Designing a minibinder against ribosomal protein eL31

The target was eL31, a protein of the large ribosomal subunit of Halobacterium salinarum.

Target sequence: SASEFDDRFVTVPLRDVTKVPSHERAGEAMNIIRQHLAKQFAVDEDAVRLDPSINDAVWSEGNNNPPRKLRVHAGSFAEDGETVVEADYEG

The site lay mostly on beta strands, where exposed aromatic rings sat among many acidic side chains. The binder, 64 residues long, met it with two helices.

Starting binder: SEEEDKAFLRALRREVWKEYKRFLRENPNASEAERQAMKQKFKEFLKRPRREVKERRAAEKAAQ

Modelled complex:
């Protein structure tokens, strides 16, 4: 009977995108966001769904100088002993 | 089928998430208490479909 639906705002640091070539940084940012949320919610990365708004935000900041961090709004849902996460861009 | 049930519950979860986000957009001044009340409403909404799917799958397994 833990919360079957809860939400939180999460700030995801993105500085590690600089460890890959600039043309790969938007894709790496998406990986970092997914990994961060999976860790934050103690779920498998496959249980994290990133809304297209996150991708739009990551790509809108350009390939060479992505933002240092991205704020997302994440909802967690307990489903039959598993937790799944939905996340949207917040700011 | 099991896959259809999973897809149904995933779609329902996504609709609940969308509706909660819509509530926040339409009510930017909602208090924390109002936000928690709406989340509780959605939590209760999800309980019945989840229970019904679980019961159906159990009945199908028992009938094998």
């Amino acid at each position: 009977s833990a919360s079957e639906f809860d939400d939180r705002f999460v700030t995801v640091p993105l500085r590690d995108v600089t460890k890959v070539p600039s043309h790969e940084r938007a894709g790496e940012a998406m990986n970092i966001i997914r990994q961060h949320l999976a860790k934050q919610f103690a779920v498998d990365e496959d249980a994290v769904r990133l809304d297209p708004s996150i991708n739009d935000a990551v790509w809108s900041e350009g390939n060479n100088n992505p933002p240092r961090k991205l704020r997302v709004h994440a909802g967690s849902f307990a489903e039959d002993g598993e937790t799944v996460v939905e996340a949207d861009y917040e700011g | 089928s099991e896959e259809e049930d999973k897809a149904f519950l995933r779609a329902l979860r996504r609709e609940v998430w969308k509706e909660y986000k819509r509530f926040l957009r339409e009510n930017p001044n909602a208090s924390e208490a109002e936000r928690q009340a709406m989340k509780q409403k959605f939590k209760e909404f999800l309980k019945r479909p989840r229970r019904e799917v679980k019961e159906r799958r159990a009945a199908e397994k028992a009938a094998q």

On the target, F5, H73, A74, G75 and F77 offered a packing surface, bordered by acids including D6, D7, E79, E86 and D88, with R49 to one side. All structures and binding effects here were computed, and only experiments could confirm them. Each trial made one or more swaps in the best binder so far, called the baseline, and was compared with it.

1. L46->Y replaced a helix 2 leucine that rested against target F77. The variant was predicted to bind more weakly and was dropped. Tyrosine kept that contact and hydrogen-bonded to target E79, but several salt bridges disappeared, including that of binder R50 with the same glutamate. The larger ring may have disturbed nearby charge pairs.

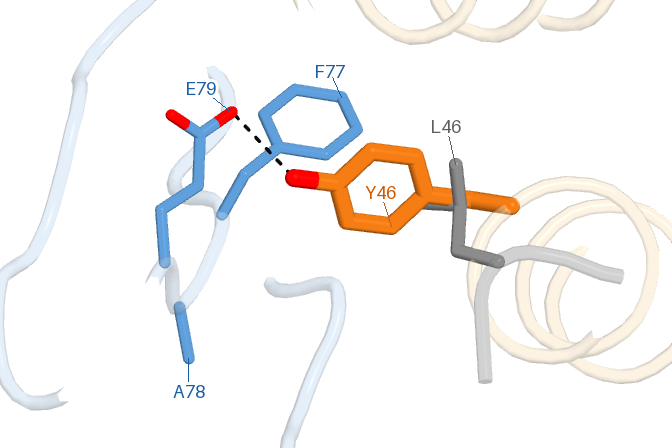
L46->Y beside target F77, A78 and E79, with the old side chain gray, the new one orange and target residues blue. Each close-up shows one of several predicted models, with close polar atoms joined by dashes; only those that persist from model to model count as bonds in the text.

2. E52->R reversed the charge of a helix 2 residue with no stable target contact. Predicted binding was about the same, so the baseline stood. Arginine found no lasting partner either, suggesting that positive charge away from the interface offered little, even against an acidic target.

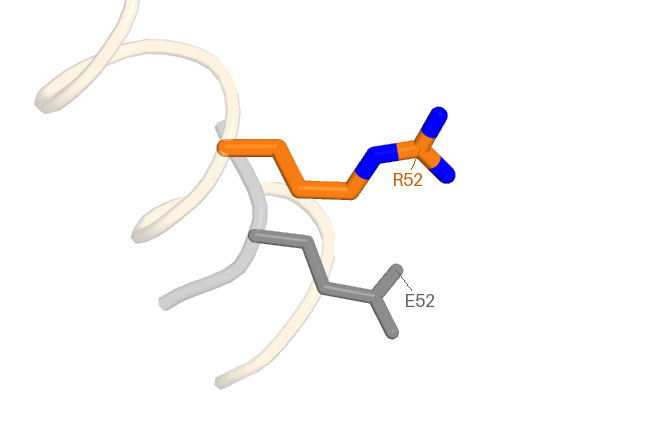
E52->R, with no target residue near enough to draw.

3. W17->S/Y20->N/L46->W altered both helices. In helix 1, W17 had stretched across target F5, D7, H73 to G75, F77 and E86 and hydrogen-bonded to target D88, while Y20 lay against target F5 and D7. Binder L46 had touched target F77. This design was predicted to bind far more weakly and was discarded. It could not be placed reliably on the target. Trading the helix 1 rings for small polar groups probably removed much of the packing, although no single swap could be blamed.

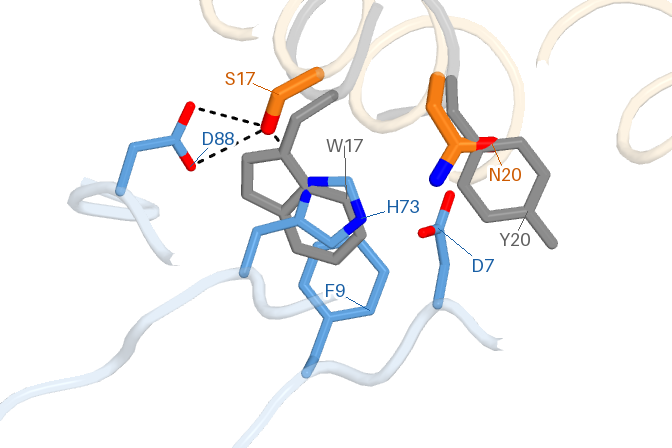
W17->S/Y20->N near target D7, F9, H73 and D88, with the old binder laid onto the new pose.

4. R14->H changed a helix 1 arginine that formed a salt bridge with target E86 but also pressed against the positively charged target R49. The prediction was for tighter binding, and this became the baseline. Histidine packed against and hydrogen-bonded to both residues. Being mostly neutral, it probably relieved the repulsion while preserving a polar link to the glutamate.

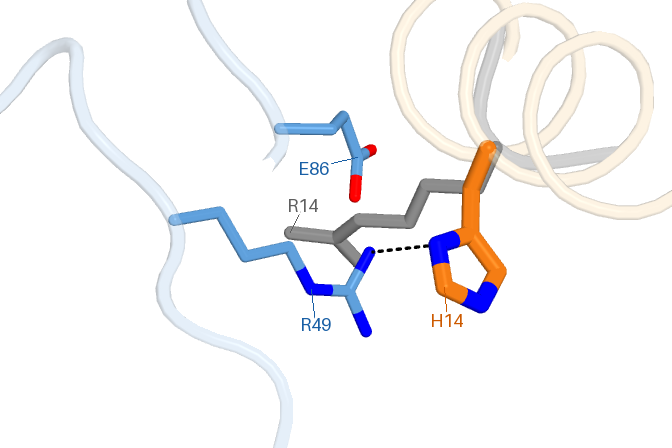
R14->H with target R49 and E86.

5. K39->W replaced a helix 2 lysine that lay along target F5 and paired with target D6 and D7. The result was predicted to bind far more weakly, so lysine stayed. Tryptophan hydrogen-bonded to the backbone of target F5 and touched target D6, G75 and F77, but the lysine's salt bridges were gone, and binder V16 and W17 lost their packing against target F5. Both lost charge and crowding likely contributed.

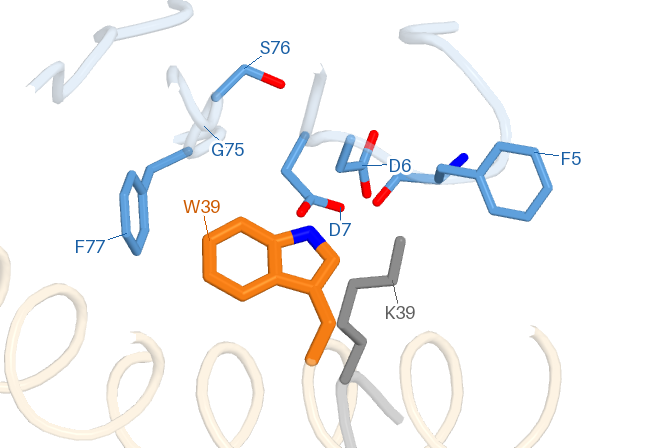
K39->W among target F5, D6, D7, G75, S76 and F77.

6. K39->R exchanged the same lysine, beside target F5, D6 and D7, for another positive residue. Weaker binding was predicted, and the swap was set aside. Arginine retained the salt bridges and packing, while binder V16 lost target F5 and binder K21 changed partners. The local contacts gave no clear explanation, but lysine's slender shape may have mattered alongside its charge.

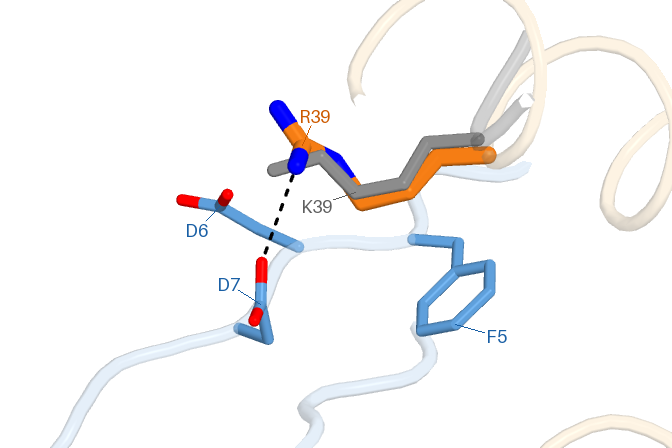
K39->R with target F5, D6 and D7.

7. K18->D put an acid in place of a helix 1 lysine that, in this baseline, formed salt bridges with target D51 and D88. Predicted binding hardly moved, and the baseline was retained. Aspartate made no persistent contact, while binder K21 paired with target D88, perhaps compensating for the loss.

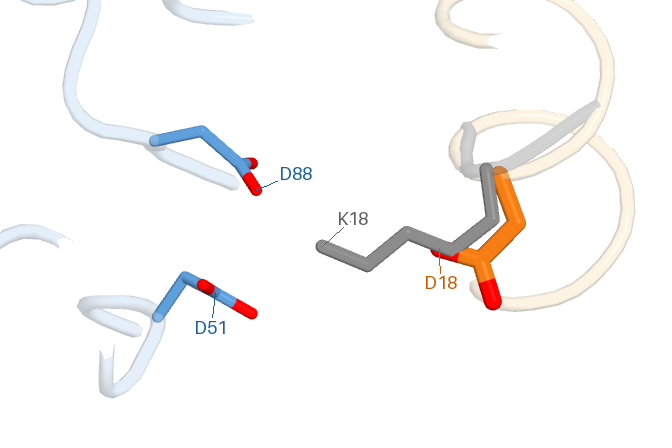
K18->D with target D51 and D88.

8. Q40->D changed a helix 2 glutamine that had no regular partner on the target. The variant was predicted to bind more tightly and became the baseline. Aspartate had no such partner either, so the contacts did not explain the gain.

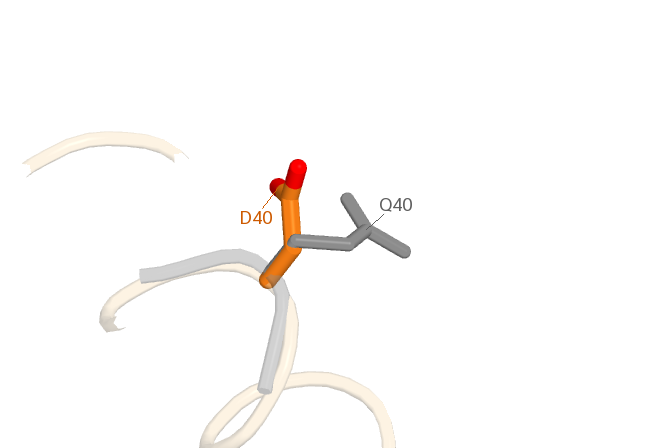
Q40->D, with no target residue near enough to draw.

9. W17->Y put a smaller aromatic ring where tryptophan had covered the patch around target F5, G75 and F77 and hydrogen-bonded to target D88. Binding was predicted to be far weaker, and tryptophan stayed. Tyrosine touched target F5, G75, S76, F77 and E86, but no longer D7, H73, A74 or D88, and the binder shifted. A single ring apparently could not fill the same space.

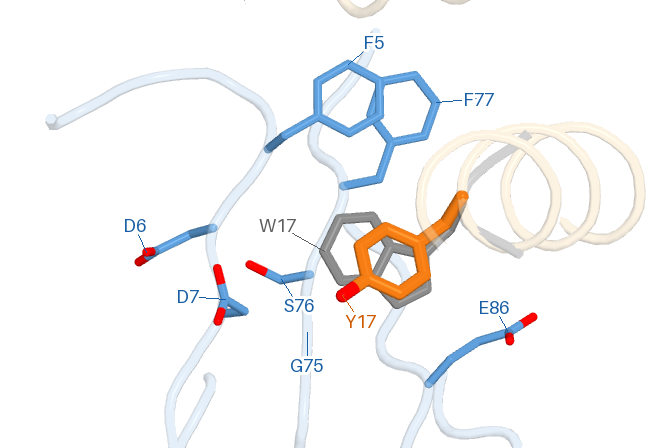
W17->Y near target F5, D7, G75, F77 and E86, with the old binder laid onto the new pose.

10. R50->S shortened a helix 2 residue that packed against target E79 and formed a salt bridge with it. This design was predicted to bind more tightly and was carried forward. Serine still touched the glutamate, and binder R10 gained hydrogen bonds to the backbone of target D46 and A47, though some packing elsewhere was lost. The small side chain may have let the helices settle more favorably.

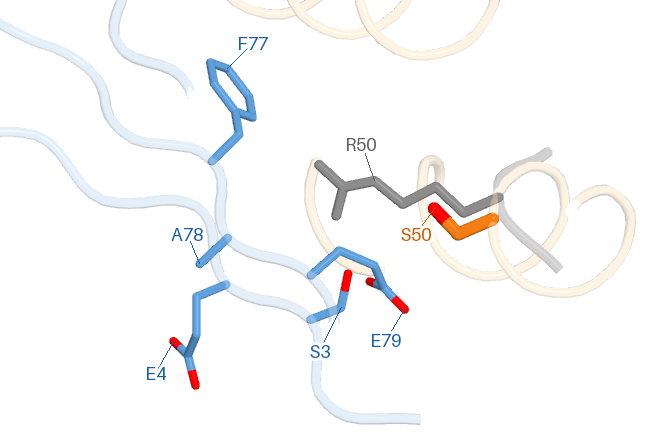
R50->S with target S3, E4, F77, A78 and E79.

11. K6->R changed a lysine early in helix 1 that only grazed target E82. The predicted affinity was essentially unchanged, and the swap was not kept. Arginine formed no lasting contact, consistent with a peripheral position.

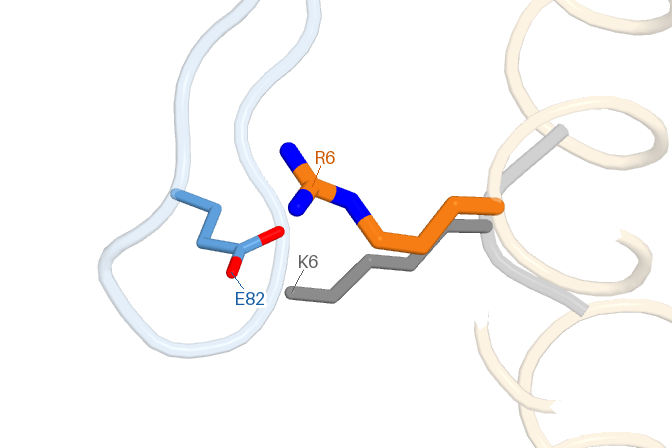
K6->R near target E82.

12. L9->M/R13->Q/K47->S involved both helices. In helix 1, L9 had no stable contact and R13 leaned on target F77, while K47 in helix 2 just brushed target S3. The combination was predicted to bind slightly more tightly and became the baseline. Methionine reached target E79, glutamine stayed against target F77, and serine hydrogen-bonded to the backbone of target S3. Binder R10 traded its backbone bonds for a salt bridge with target E86. The added contacts may have helped, but the small gain could not be assigned to any one swap.

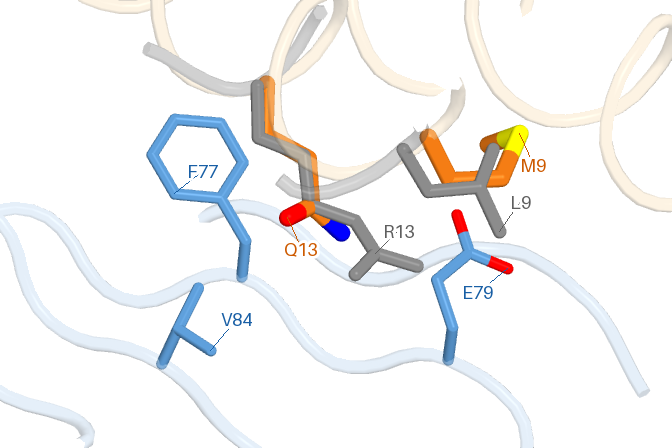
L9->M/R13->Q with target F77, E79 and V84.

13. F42->D replaced a helix 2 ring that sat against target F5 with a short acid. The variant was predicted to bind about as tightly as the baseline, which remained in place. Aspartate still touched target F5, and contacts elsewhere were both gained and lost. An aromatic ring therefore seemed unnecessary here.

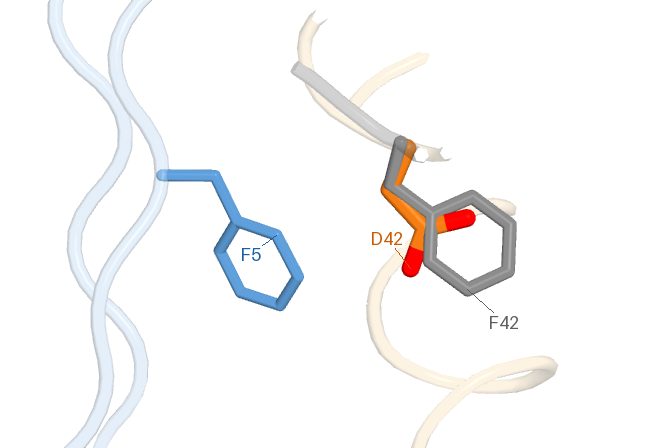
F42->D beside target F5.

14. W17->R introduced a positive charge where tryptophan had packed among target F5, F77 and the acids D7, E86 and D88. Far weaker binding was predicted, and the swap was rejected. Arginine formed salt bridges with those acids and a hydrogen bond to the backbone of target H73, but lost packing against target H73 and A74. Charge pairs, which carry a cost in shedding water, probably could not replace the broad, rigid indole ring.

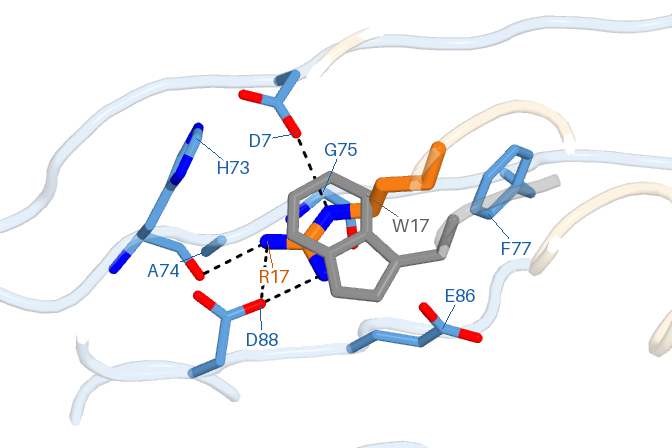
W17->R among target D7, H73, A74, G75, F77, E86 and D88.

15. W17->H placed a small polar ring at the same position, where tryptophan had reached from target F5 to D88. The design was predicted to bind far more weakly, leaving the baseline unchanged. Histidine hydrogen-bonded to target H73 and E86 and packed against their neighbors, but lost target F5, D7 and D88. As with the other replacements, incomplete coverage of the patch was the likely cause.

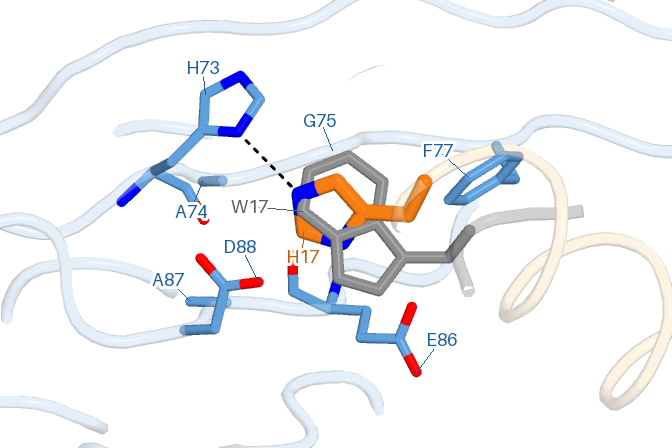
W17->H among target H73, A74, G75, F77, E86, A87 and D88.

16. K6->N removed the charge of a helix 1 lysine that by now formed a salt bridge with target E82. There was no appreciable change in predicted binding, and lysine was retained. Asparagine had no consistent partner, suggesting that this outlying bridge contributed little.

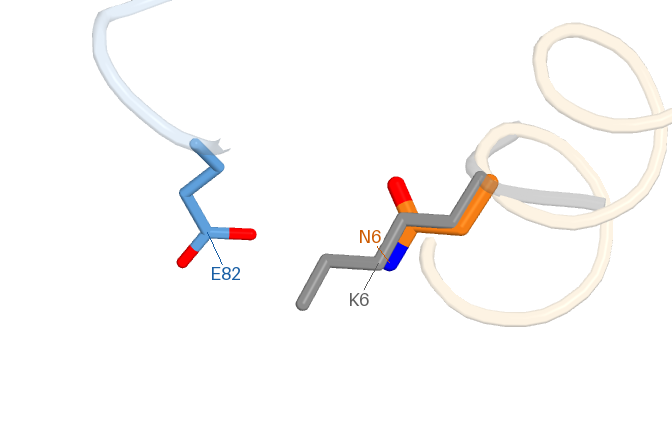
K6->N near target E82.

The best design came from trial 12 and carried L9->M/R13->Q/R14->H/Q40->D/K47->S/R50->S. It was predicted to bind far more tightly than the starting binder, and its interface was modelled with confidence.

Final binder: SEEEDKAFMRALQHEVWKEYKRFLRENPNASEAERQAMKDKFKEFLSRPSREVKERRAAEKAAQ

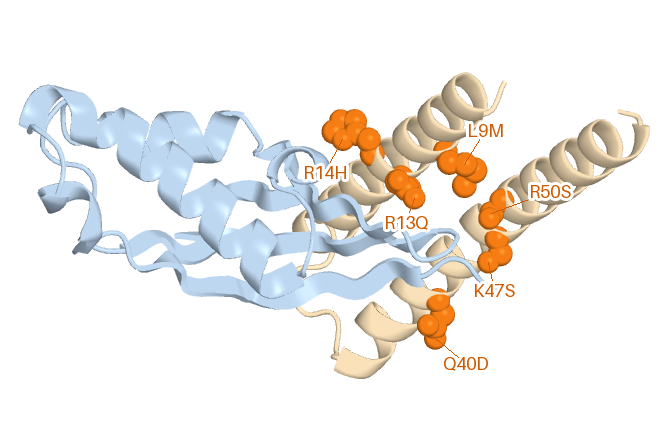
The final complex, with the target pale blue, the binder pale orange and side chains that differ from the start as orange spheres.

Above all, the predictions favored tryptophan at binder position 17, covering the patch around target F5, G75 and F77 and hydrogen-bonding to target D88. Binder V16, Y20 and L46 packed on the same patch, though of these only L46 was tested alone, with leucine preferred to tyrosine. Lysine was favored at position 39, beside target D6 and D7, histidine at 14, beside target R49 and E86, and a small serine at 50, beside target E79. Aspartate at 40 helped for no evident reason, while positions 6, 18, 42 and 52 tolerated the swaps tried.

The predictions argued against replacing binder W17, enlarging binder K39 or L46, and leaving arginine at position 14 against target R49. Even on this acidic target, extra salt bridges or hydrogen bonds did not make up for losing the central tryptophan.